# Designing a minibinder for a Panagrolaimus ubiquitin-like domain

A phenylalanine on an exposed strand marks this site on a ubiquitin-like domain-containing protein from Panagrolaimus. The starting 75-residue minibinder lays its first helix over that ring and pairs its first strand with the target's. Every structure and outcome here comes from prediction, with no binding measured.

Target sequence: MTGDRPMAIGREAADLVFLEVHRYKNRFFVSVHKDSTVSDVKNMLNSVIDAEGKRMELFRQYGSHEKHSKLNDKSALTTCGFQPDNATPDRPAVVVLTFNDEDPLHVINKHRP

Starting binder: MSDEEIFEQFRRRAVEAAREAAAAGENLIILVKRKDPTTEKLKREWEELIESGEVPPNAKLIIIDDDDDDDDDDD

Here is the predicted structure of the unmutated complex.
Amino acid sequence: MTGDRPMAIGREAADLVFLEVHRYKNRFFVSVHKDSTVSDVKNMLNSVIDAEGKRMELFRQYGSHEKHSKLNDKSALTTCGFQPDNATPDRPAVVVLTFNDEDPLHVINKHRP
Amino acid sequence: MSDEEIFEQFRRRAVEAAREAAAAGENLIILVKRKDPTTEKLKREWEELIESGEVPPNAKLIIIDDDDDDDDDDD
């Protein structure tokens, strides 16, 4: 890792992953470093969501909607399978946000285009 | 690809998503966890798009600082 370029801005953005988090009628576009933990993402979401008293869980959605895998708080996003080349600014990776053991399939509200 | 180009792609996708969300009766919130000149420019541009009516008012962009300062500017 070289930090000796005068402006390291470009390298930092190249290490970002972009997530689209779904909960009912809310979508959250999140940009975060690929080595951030799931807990870091939850903290960002908690700063804008009134989740007082509720347990937040995040699920990675695979394909269109049929498979969800619960994300562990201590896992880095790369360990969860998110990479800059698959969680891109123009095609963010899909995540589902649940509270209190909700079924992620229920929380996904797929509206017709 | 430079930081500016990456965030330009993100801004374009976000504008598209905001319009899609408004058409579906949904809300969009954009969270960026890096406070620097590039993300500040993005936020300023986003606010201008809201004021001009080019982006629906149901879409907000929020820059998250590392220590999760409370957002006491609810106005």
């Amino acid at each position: 890792m070289t930090g000796d370029r005068p402006m390291a801005i470009g390298r930092e953005a190249a290490d970002l992953v972009f997530l689209e988090v779904h909960r009912y009628k809310n979508r959250f576009f999140v940009s975060v470093h690929k080595d951030s933990t799931v807990s870091d993402v939850k903290n960002m979401l908690n700063s804008v969501i009134d989740a007082e008293g509720k347990r937040m869980e995040l699920f990675r959605q695979y394909g269109s909607h049929e498979k969800h895998s619960k994300l562990n708080d201590k896992s880095a996003l790369t360990t969860c399978g998110f990479q800059p080349d698959n969680a891109t600014p123009d095609r963010p990776a899909v995540v589902v946000l649940t509270f209190n053991d909700e079924d992620p399939l229920h929380v996904i509200n797929k509206h017709r285009p | 690809m430079s930081d500016e180009e990456i965030f330009e792609q993100f801004r374009r996708r976000a504008v598209e998503a905001a319009r899609e969300a408004a058409a579906a009766g949904e809300n969009l919130i954009i969270l960026v966890k890096r406070k620097d000149p590039t993300t500040e420019k993005l936020k300023r541009e986003w606010e201008e798009l809201i004021e001009s009516g080019e982006v629906p008012p149901n879409a907000k962009l929020i820059i998250i600082d590392d220590d999760d300062d409370d957002d006491d500017d609810d106005d």

Each round makes swaps in the binder and is compared with the parent sequence, the best design so far.

## The helix face and paired strand

Round 1. What comes of changing phenylalanine 10 to aspartate, leucine 28 to arginine and isoleucine 62 to lysine?

Result: The design ranks far worse, and no reliable complex emerges. In the parent sequence, Phe10 covers target Phe18, Phe29 and Pro89, Leu28 meets target Arg27 and Phe29, and Ile62 touches target Val48. Burying charges on these largely oily surfaces is probably costly.

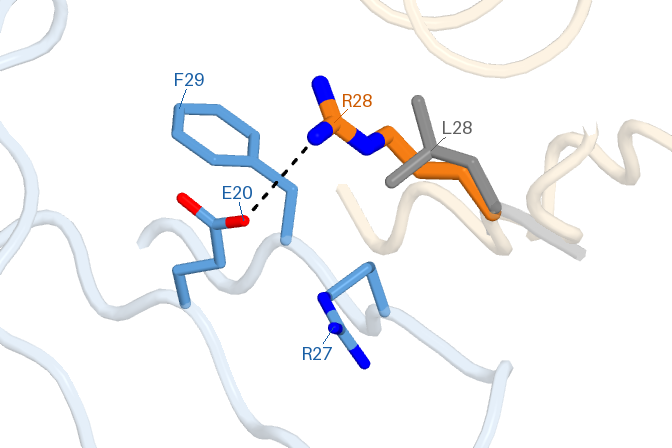
Leucine 28 to arginine near target Glu20, Arg27 and Phe29, with the old side chain gray, the new orange and the target blue. Throughout, dashed lines are the polar contacts of just the one model drawn; the text counts only contacts that most of the models share.

Round 2. How does lysine 60 to arginine fare?

Result: The ranking is about level, so the parent sequence stays. Neither side chain, on the binder's second strand, makes lasting contact with the target.

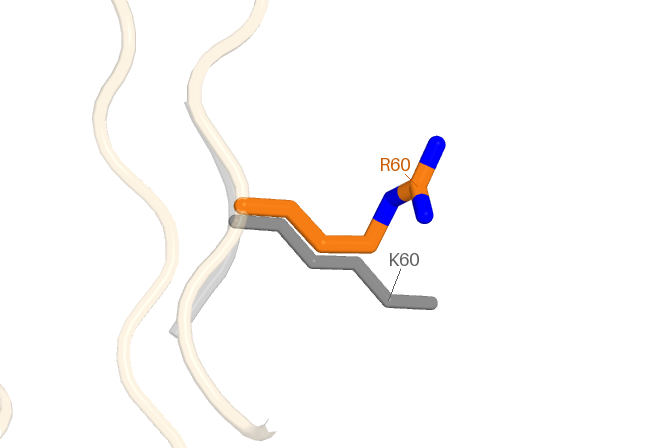
Lysine 60 to arginine, with no target residue near enough to draw.

Round 3. What about phenylalanine 7 to leucine, glutamate 26 to aspartate and leucine 31 to tyrosine?

Result: This version ranks lower. The binder shifts, and Leu7 loses the ring's contacts with target Ala13 and Leu16. Asp26 keeps the salt bridge to target Arg27, but Tyr31 gives up target Met44 and a backbone hydrogen bond to target Ser31.

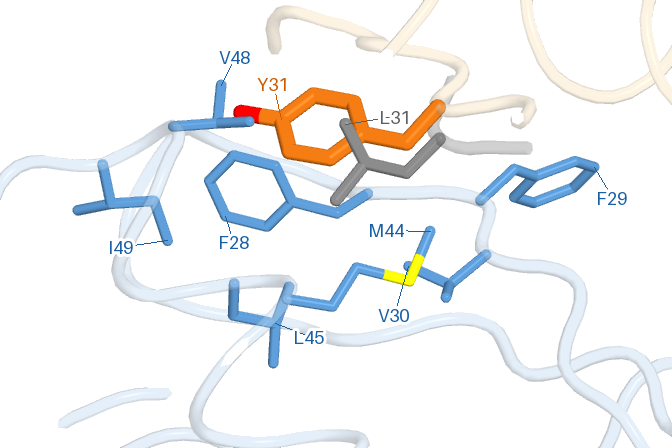
Leucine 31 to tyrosine among target Phe28, Val30, Met44, Leu45 and Val48.

Round 4. What follows methionine 1 to leucine, asparagine 27 to tyrosine and isoleucine 30 to threonine?

Result: Predicted binding is much weaker. Tyr27 leans on target Lys25 and Arg27 without asparagine's backbone bonds to them. Thr30 now pairs with target Arg27 and Phe29, suggesting that the strand slips out of register. Position 1 stays clear of the target.

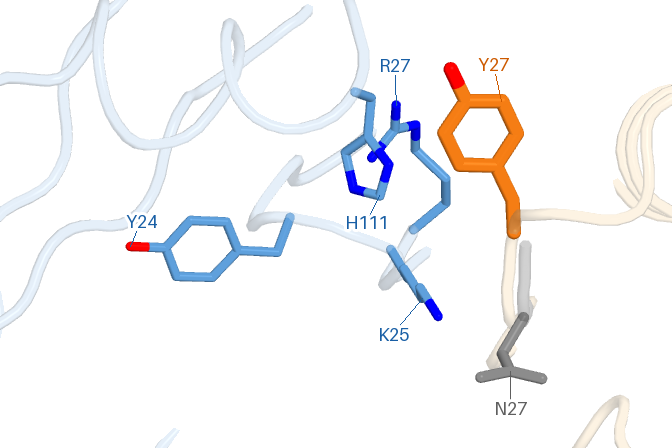
Asparagine 27 to tyrosine near target Tyr24, Lys25, Arg27 and His111, with the old binder laid onto the new pose.

## The first helix and the rim

Round 5. How do glutamate 20 to arginine, arginine 34 to tyrosine and aspartate 68 to phenylalanine fare?

Result: They rank far lower, with no dependable pose. Binder Glu20 only grazes target Arg27 in the parent sequence, Arg34 brushes target Glu12 and Ala13, and Asp68 has no steady partner. Such faint contacts do not explain the drop.

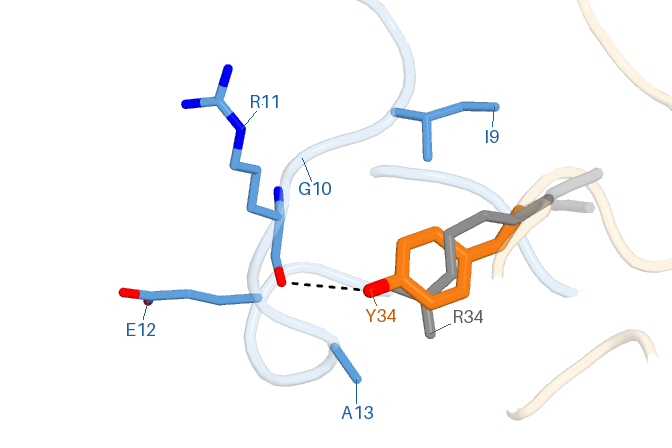
Arginine 34 to tyrosine beside target Ile9 through Ala13.

Round 6. What about phenylalanine 10 to tryptophan, arginine 13 to alanine and glutamate 20 to arginine?

Result: The rank hardly moves, and the parent sequence stands. In a shifted pose, Trp10 still covers target Phe18 and Phe29, while binder Ala13 trades target Phe29 and Asp90 for Pro89. Arg20 forms a salt bridge with target Glu20 but nears the like charge of target Arg27. Gains and losses may cancel.

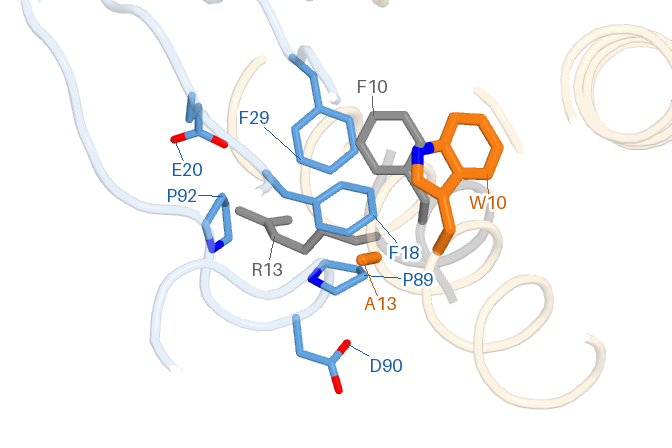
Phenylalanine 10 to tryptophan and arginine 13 to alanine near target Phe18, Glu20, Phe29 and Pro89.

Round 7. What happens with aspartate 3 to methionine, lysine 33 to glutamate and isoleucine 64 to phenylalanine?

Result: The design ranks better and becomes the parent sequence. Met3 exchanges a hydrogen bond to target Ala13 for broader packing on target Arg11, Glu12, Ala13 and Leu16. Glu33 keeps lysine's contact with target Met44 and adds hydrogen bonds to target Ser31, His33 and Ser36. Phe64 reaches target Ser47 as well as Met44. Any of these could contribute.

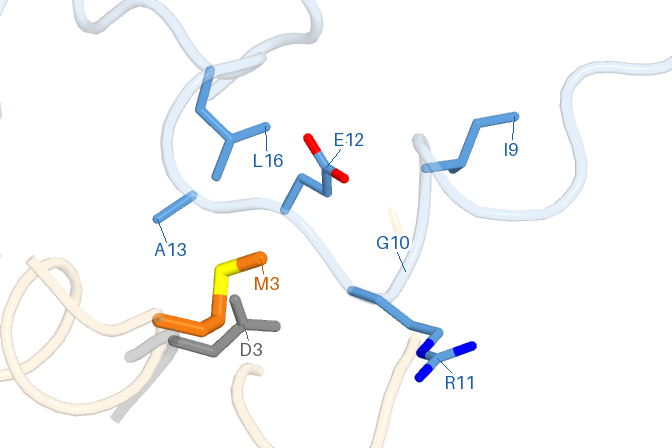
Aspartate 3 to methionine beside target Arg11, Glu12, Ala13 and Leu16.

## The first strand and its neighbours

Round 8. What do glutamate 26 to tyrosine, leucine 28 to glutamine and leucine 31 to valine do?

Result: The binder is predicted to bind far more weakly. Tyr26 cannot form the salt bridge to target Arg27, and Gln28 leaves target Phe29. Val31 loses leucine's seat among target Val30, Met44, Leu45 and Val48. The pose moves, and strand pairing comes undone at binder positions 27 and 31.

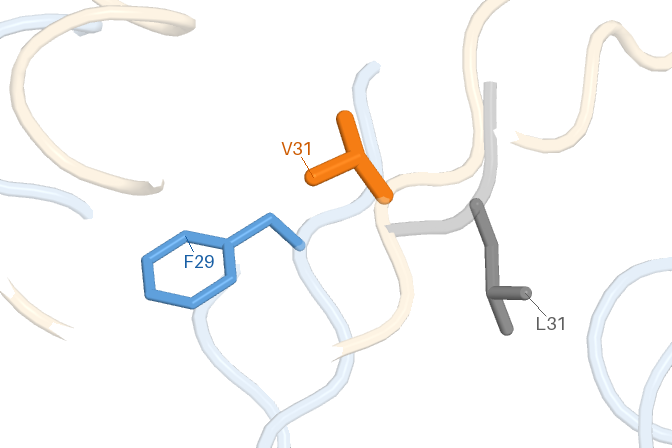
Leucine 31 to valine near target Phe29, with the old binder laid onto the new pose.

Round 9. How about asparagine 27 to serine, glutamate 33 to isoleucine and phenylalanine 64 to leucine?

Result: The combination ranks worse. Ser27 only skims the target's Lys25 to Arg27 turn, Ile33 loses glutamate's hydrogen bonds, and Leu64 falls short of target Ser47. Both ends of the paired strand appear to loosen.

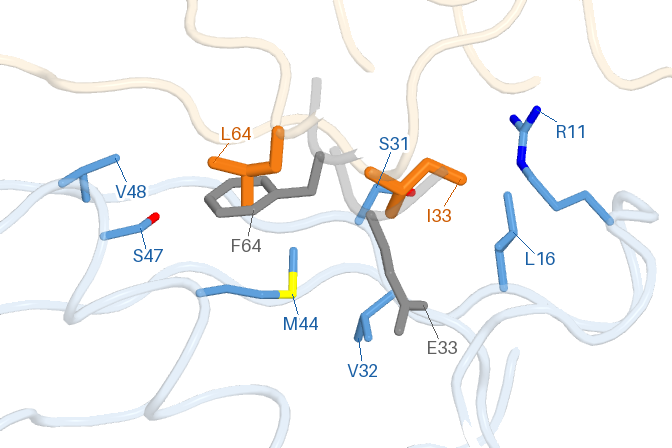
Glutamate 33 to isoleucine and phenylalanine 64 to leucine near target Ser31, Val32, Met44 and Ser47.

Round 10. What comes of glutamate 20 to tyrosine, alanine 21 to leucine and valine 32 to asparagine?

Result: The ranking falls steeply, and the binder finds no convincing placement. In the parent sequence, helix positions 20 and 21 lack steady target contacts, and Val32 merely brushes target Ser31 and Met44. The contacts give no explanation, though the binder's own fold may suffer.

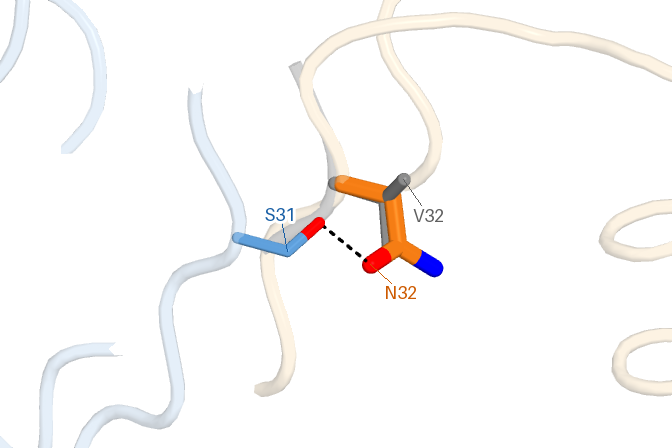
Valine 32 to asparagine beside target Ser31.

Round 11. What does isoleucine 29 to threonine do alone?

Result: It ranks higher and is carried forward. Both residues make backbone bonds to target Arg27 and Phe29 and rest on target Phe28, while binder Ile30 loses touch with target Phe29. Threonine keeps the branched shape that suits strands, but the contacts leave the gain unexplained.

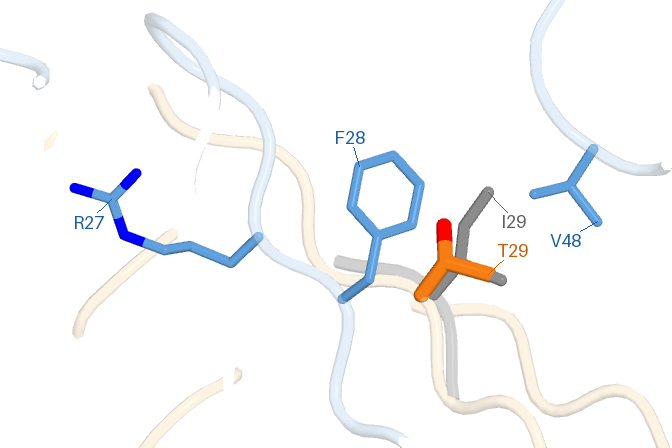
Isoleucine 29 to threonine near target Arg27, Phe28 and Val48.

## Around target Phe29 and Met44

Round 12. How do phenylalanine 7 to leucine, alanine 24 to glutamine and phenylalanine 64 to isoleucine fare?

Result: Much weaker binding is predicted. Leu7 leaves target Leu16, Ile64 loses target Ser47, and Gln24 only grazes target Arg27 and Arg112. Binder Glu33 also drops its bond to target Ser36. The lost rings may offer reach that smaller side chains lack.

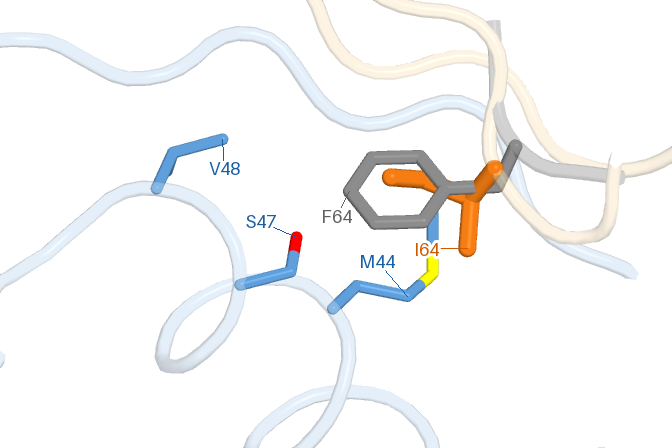
Phenylalanine 64 to isoleucine beside target Met44, Ser47 and Val48.

Round 13. What follows alanine 14 to valine, leucine 28 to valine and valine 32 to isoleucine?

Result: Binding is predicted to be tighter, and all these swaps enter the parent sequence. Val14 sits against target Phe29, which alanine scarcely reaches, while Val28 keeps that ring and releases target Arg27. Ile32 settles on target Ser31, and binder Phe7 gains target Phe18. The benefit plausibly comes from a snugger overall fit.

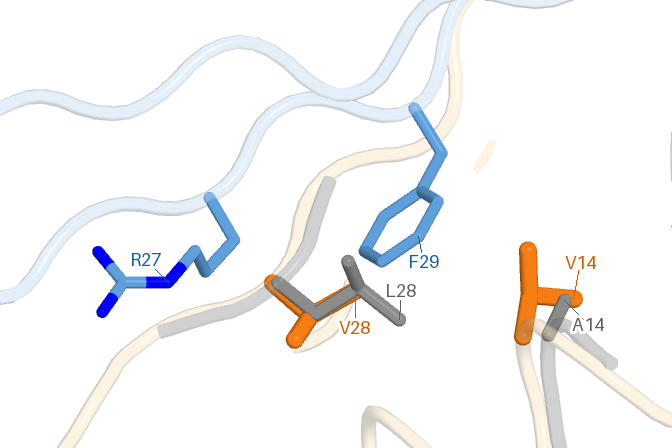
Leucine 28 to valine and alanine 14 to valine near target Arg27 and Phe29.

Round 14. What about asparagine 27 to threonine?

Result: The designs rank about equally, so asparagine stays. Thr27 loses the hydrogen bond to target Asn26 but keeps the backbone bonds to target Lys25 and Arg27. Since the tyrosine and serine variants lack those, pairing seems to be what matters here.

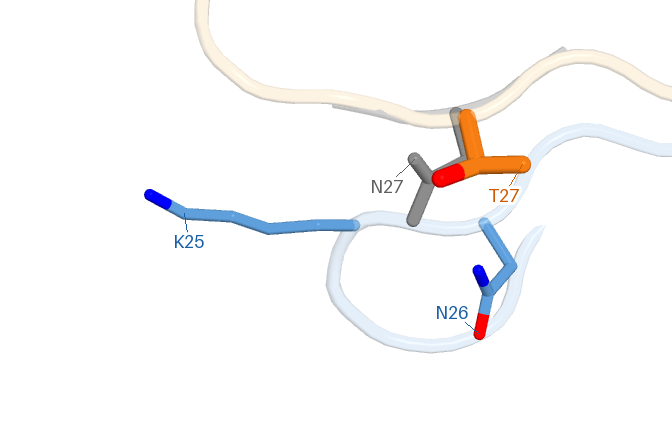
Asparagine 27 to threonine beside target Lys25 and Asn26.

Round 15. What happens with lysine 35 to proline, isoleucine 50 to lysine and phenylalanine 64 to leucine?

Result: This design ranks far lower. Leu64 retains target Met44 without Ser47, and binder Glu33 loses target Ser36. Positions 35 and 50 have no steady target contact before or after, so any effect of theirs is probably on the binder's shape.

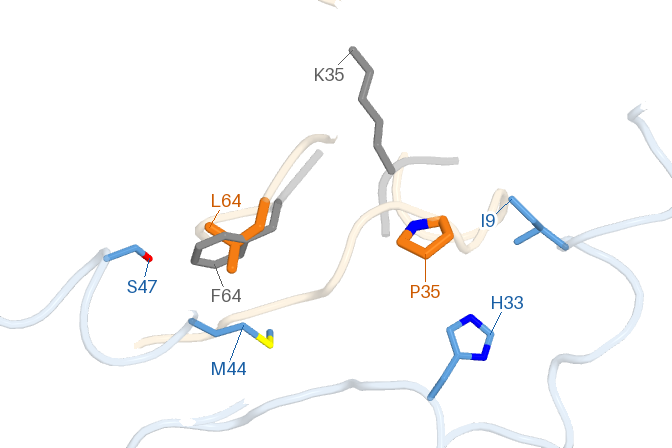
Phenylalanine 64 to leucine and lysine 35 to proline near target Ile9, His33, Met44 and Ser47.

Round 16. How do methionine 3 to leucine, valine 14 to phenylalanine and leucine 31 to tyrosine fare?

Result: Together they rank much worse. Leu3 loses target Glu12 and only skims target Ala13 and Leu16. Phe14 still meets target Phe29, and Tyr31 keeps its backbone bonds but misses target Leu45. The larger rings may crowd the interface, as binder Ile32 and Glu33 also lose contacts.

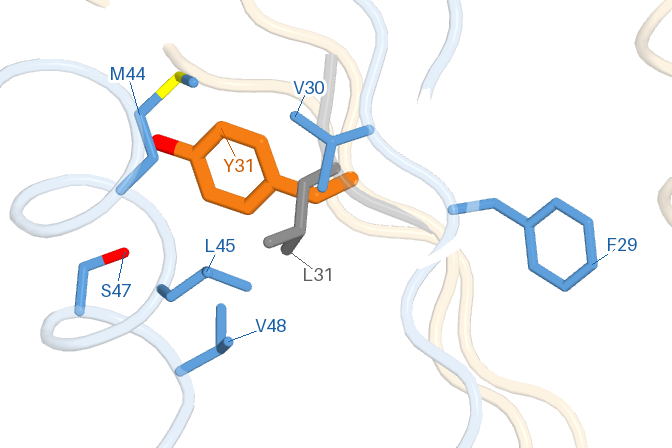
Leucine 31 to tyrosine among target Val30, Met44, Leu45 and Val48.

Round 17. What comes of valine 14 to alanine, threonine 29 to serine and glutamate 33 to isoleucine?

Result: The binder is predicted to bind far more weakly. Ala14 still reaches target Phe29, but Ser29 loses its backbone bond to that residue and its packing on target Phe28. Ile33 forfeits glutamate's hydrogen bonds, and the pose shifts, probably as the paired strand frays.

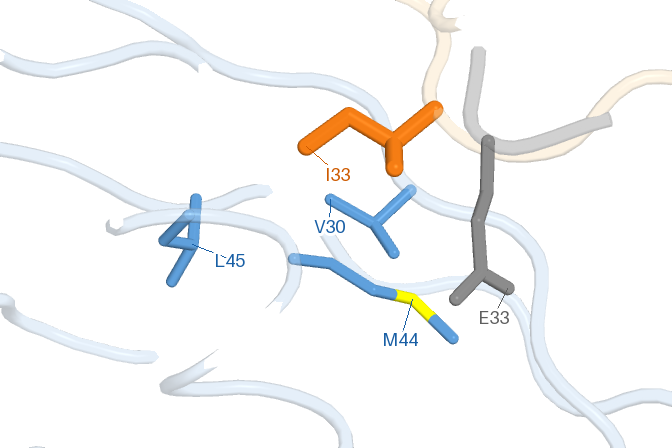
Glutamate 33 to isoleucine near target Val30, Met44 and Leu45, with the old binder laid onto the new pose.

## The whole interface

The best design comes from round 13 and carries the swaps of rounds 7, 11 and 13. It ranks far better than the start, with a confidently predicted interface.

Final binder: MSMEEIFEQFRRRVVEAAREAAAAGENVTILIERKDPTTEKLKREWEELIESGEVPPNAKLIIFDDDDDDDDDDD

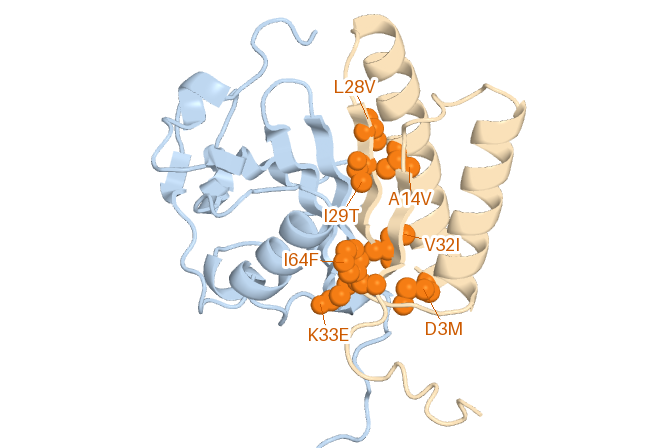
The final complex, with the target pale blue, the binder pale orange and side chains that differ from the start as orange spheres.

The predictions favor a binder strand paired from target Lys25 to Ser31. That strand does well with asparagine or threonine at 27, threonine at 29, and leucine at 31 nestled among target Val30, Met44, Leu45 and Val48. Glutamates flank it, with Glu26 facing target Arg27 and Arg112 and Glu33 bonding to target His33 and Ser36.

They also favor nonpolar cover, though most of this evidence comes from grouped swaps. An aromatic at binder position 10 and valines at 14 and 28 surround target Phe29. Binder Met3 and Phe7 cover target Leu16, Ile62 meets target Val48, and Phe64 spans target Met44 and Ser47. The changes to avoid are charges on these patches, smaller side chains at 7 or 64, tyrosine or valine at 31, isoleucine at 33, and anything that unpairs the strand.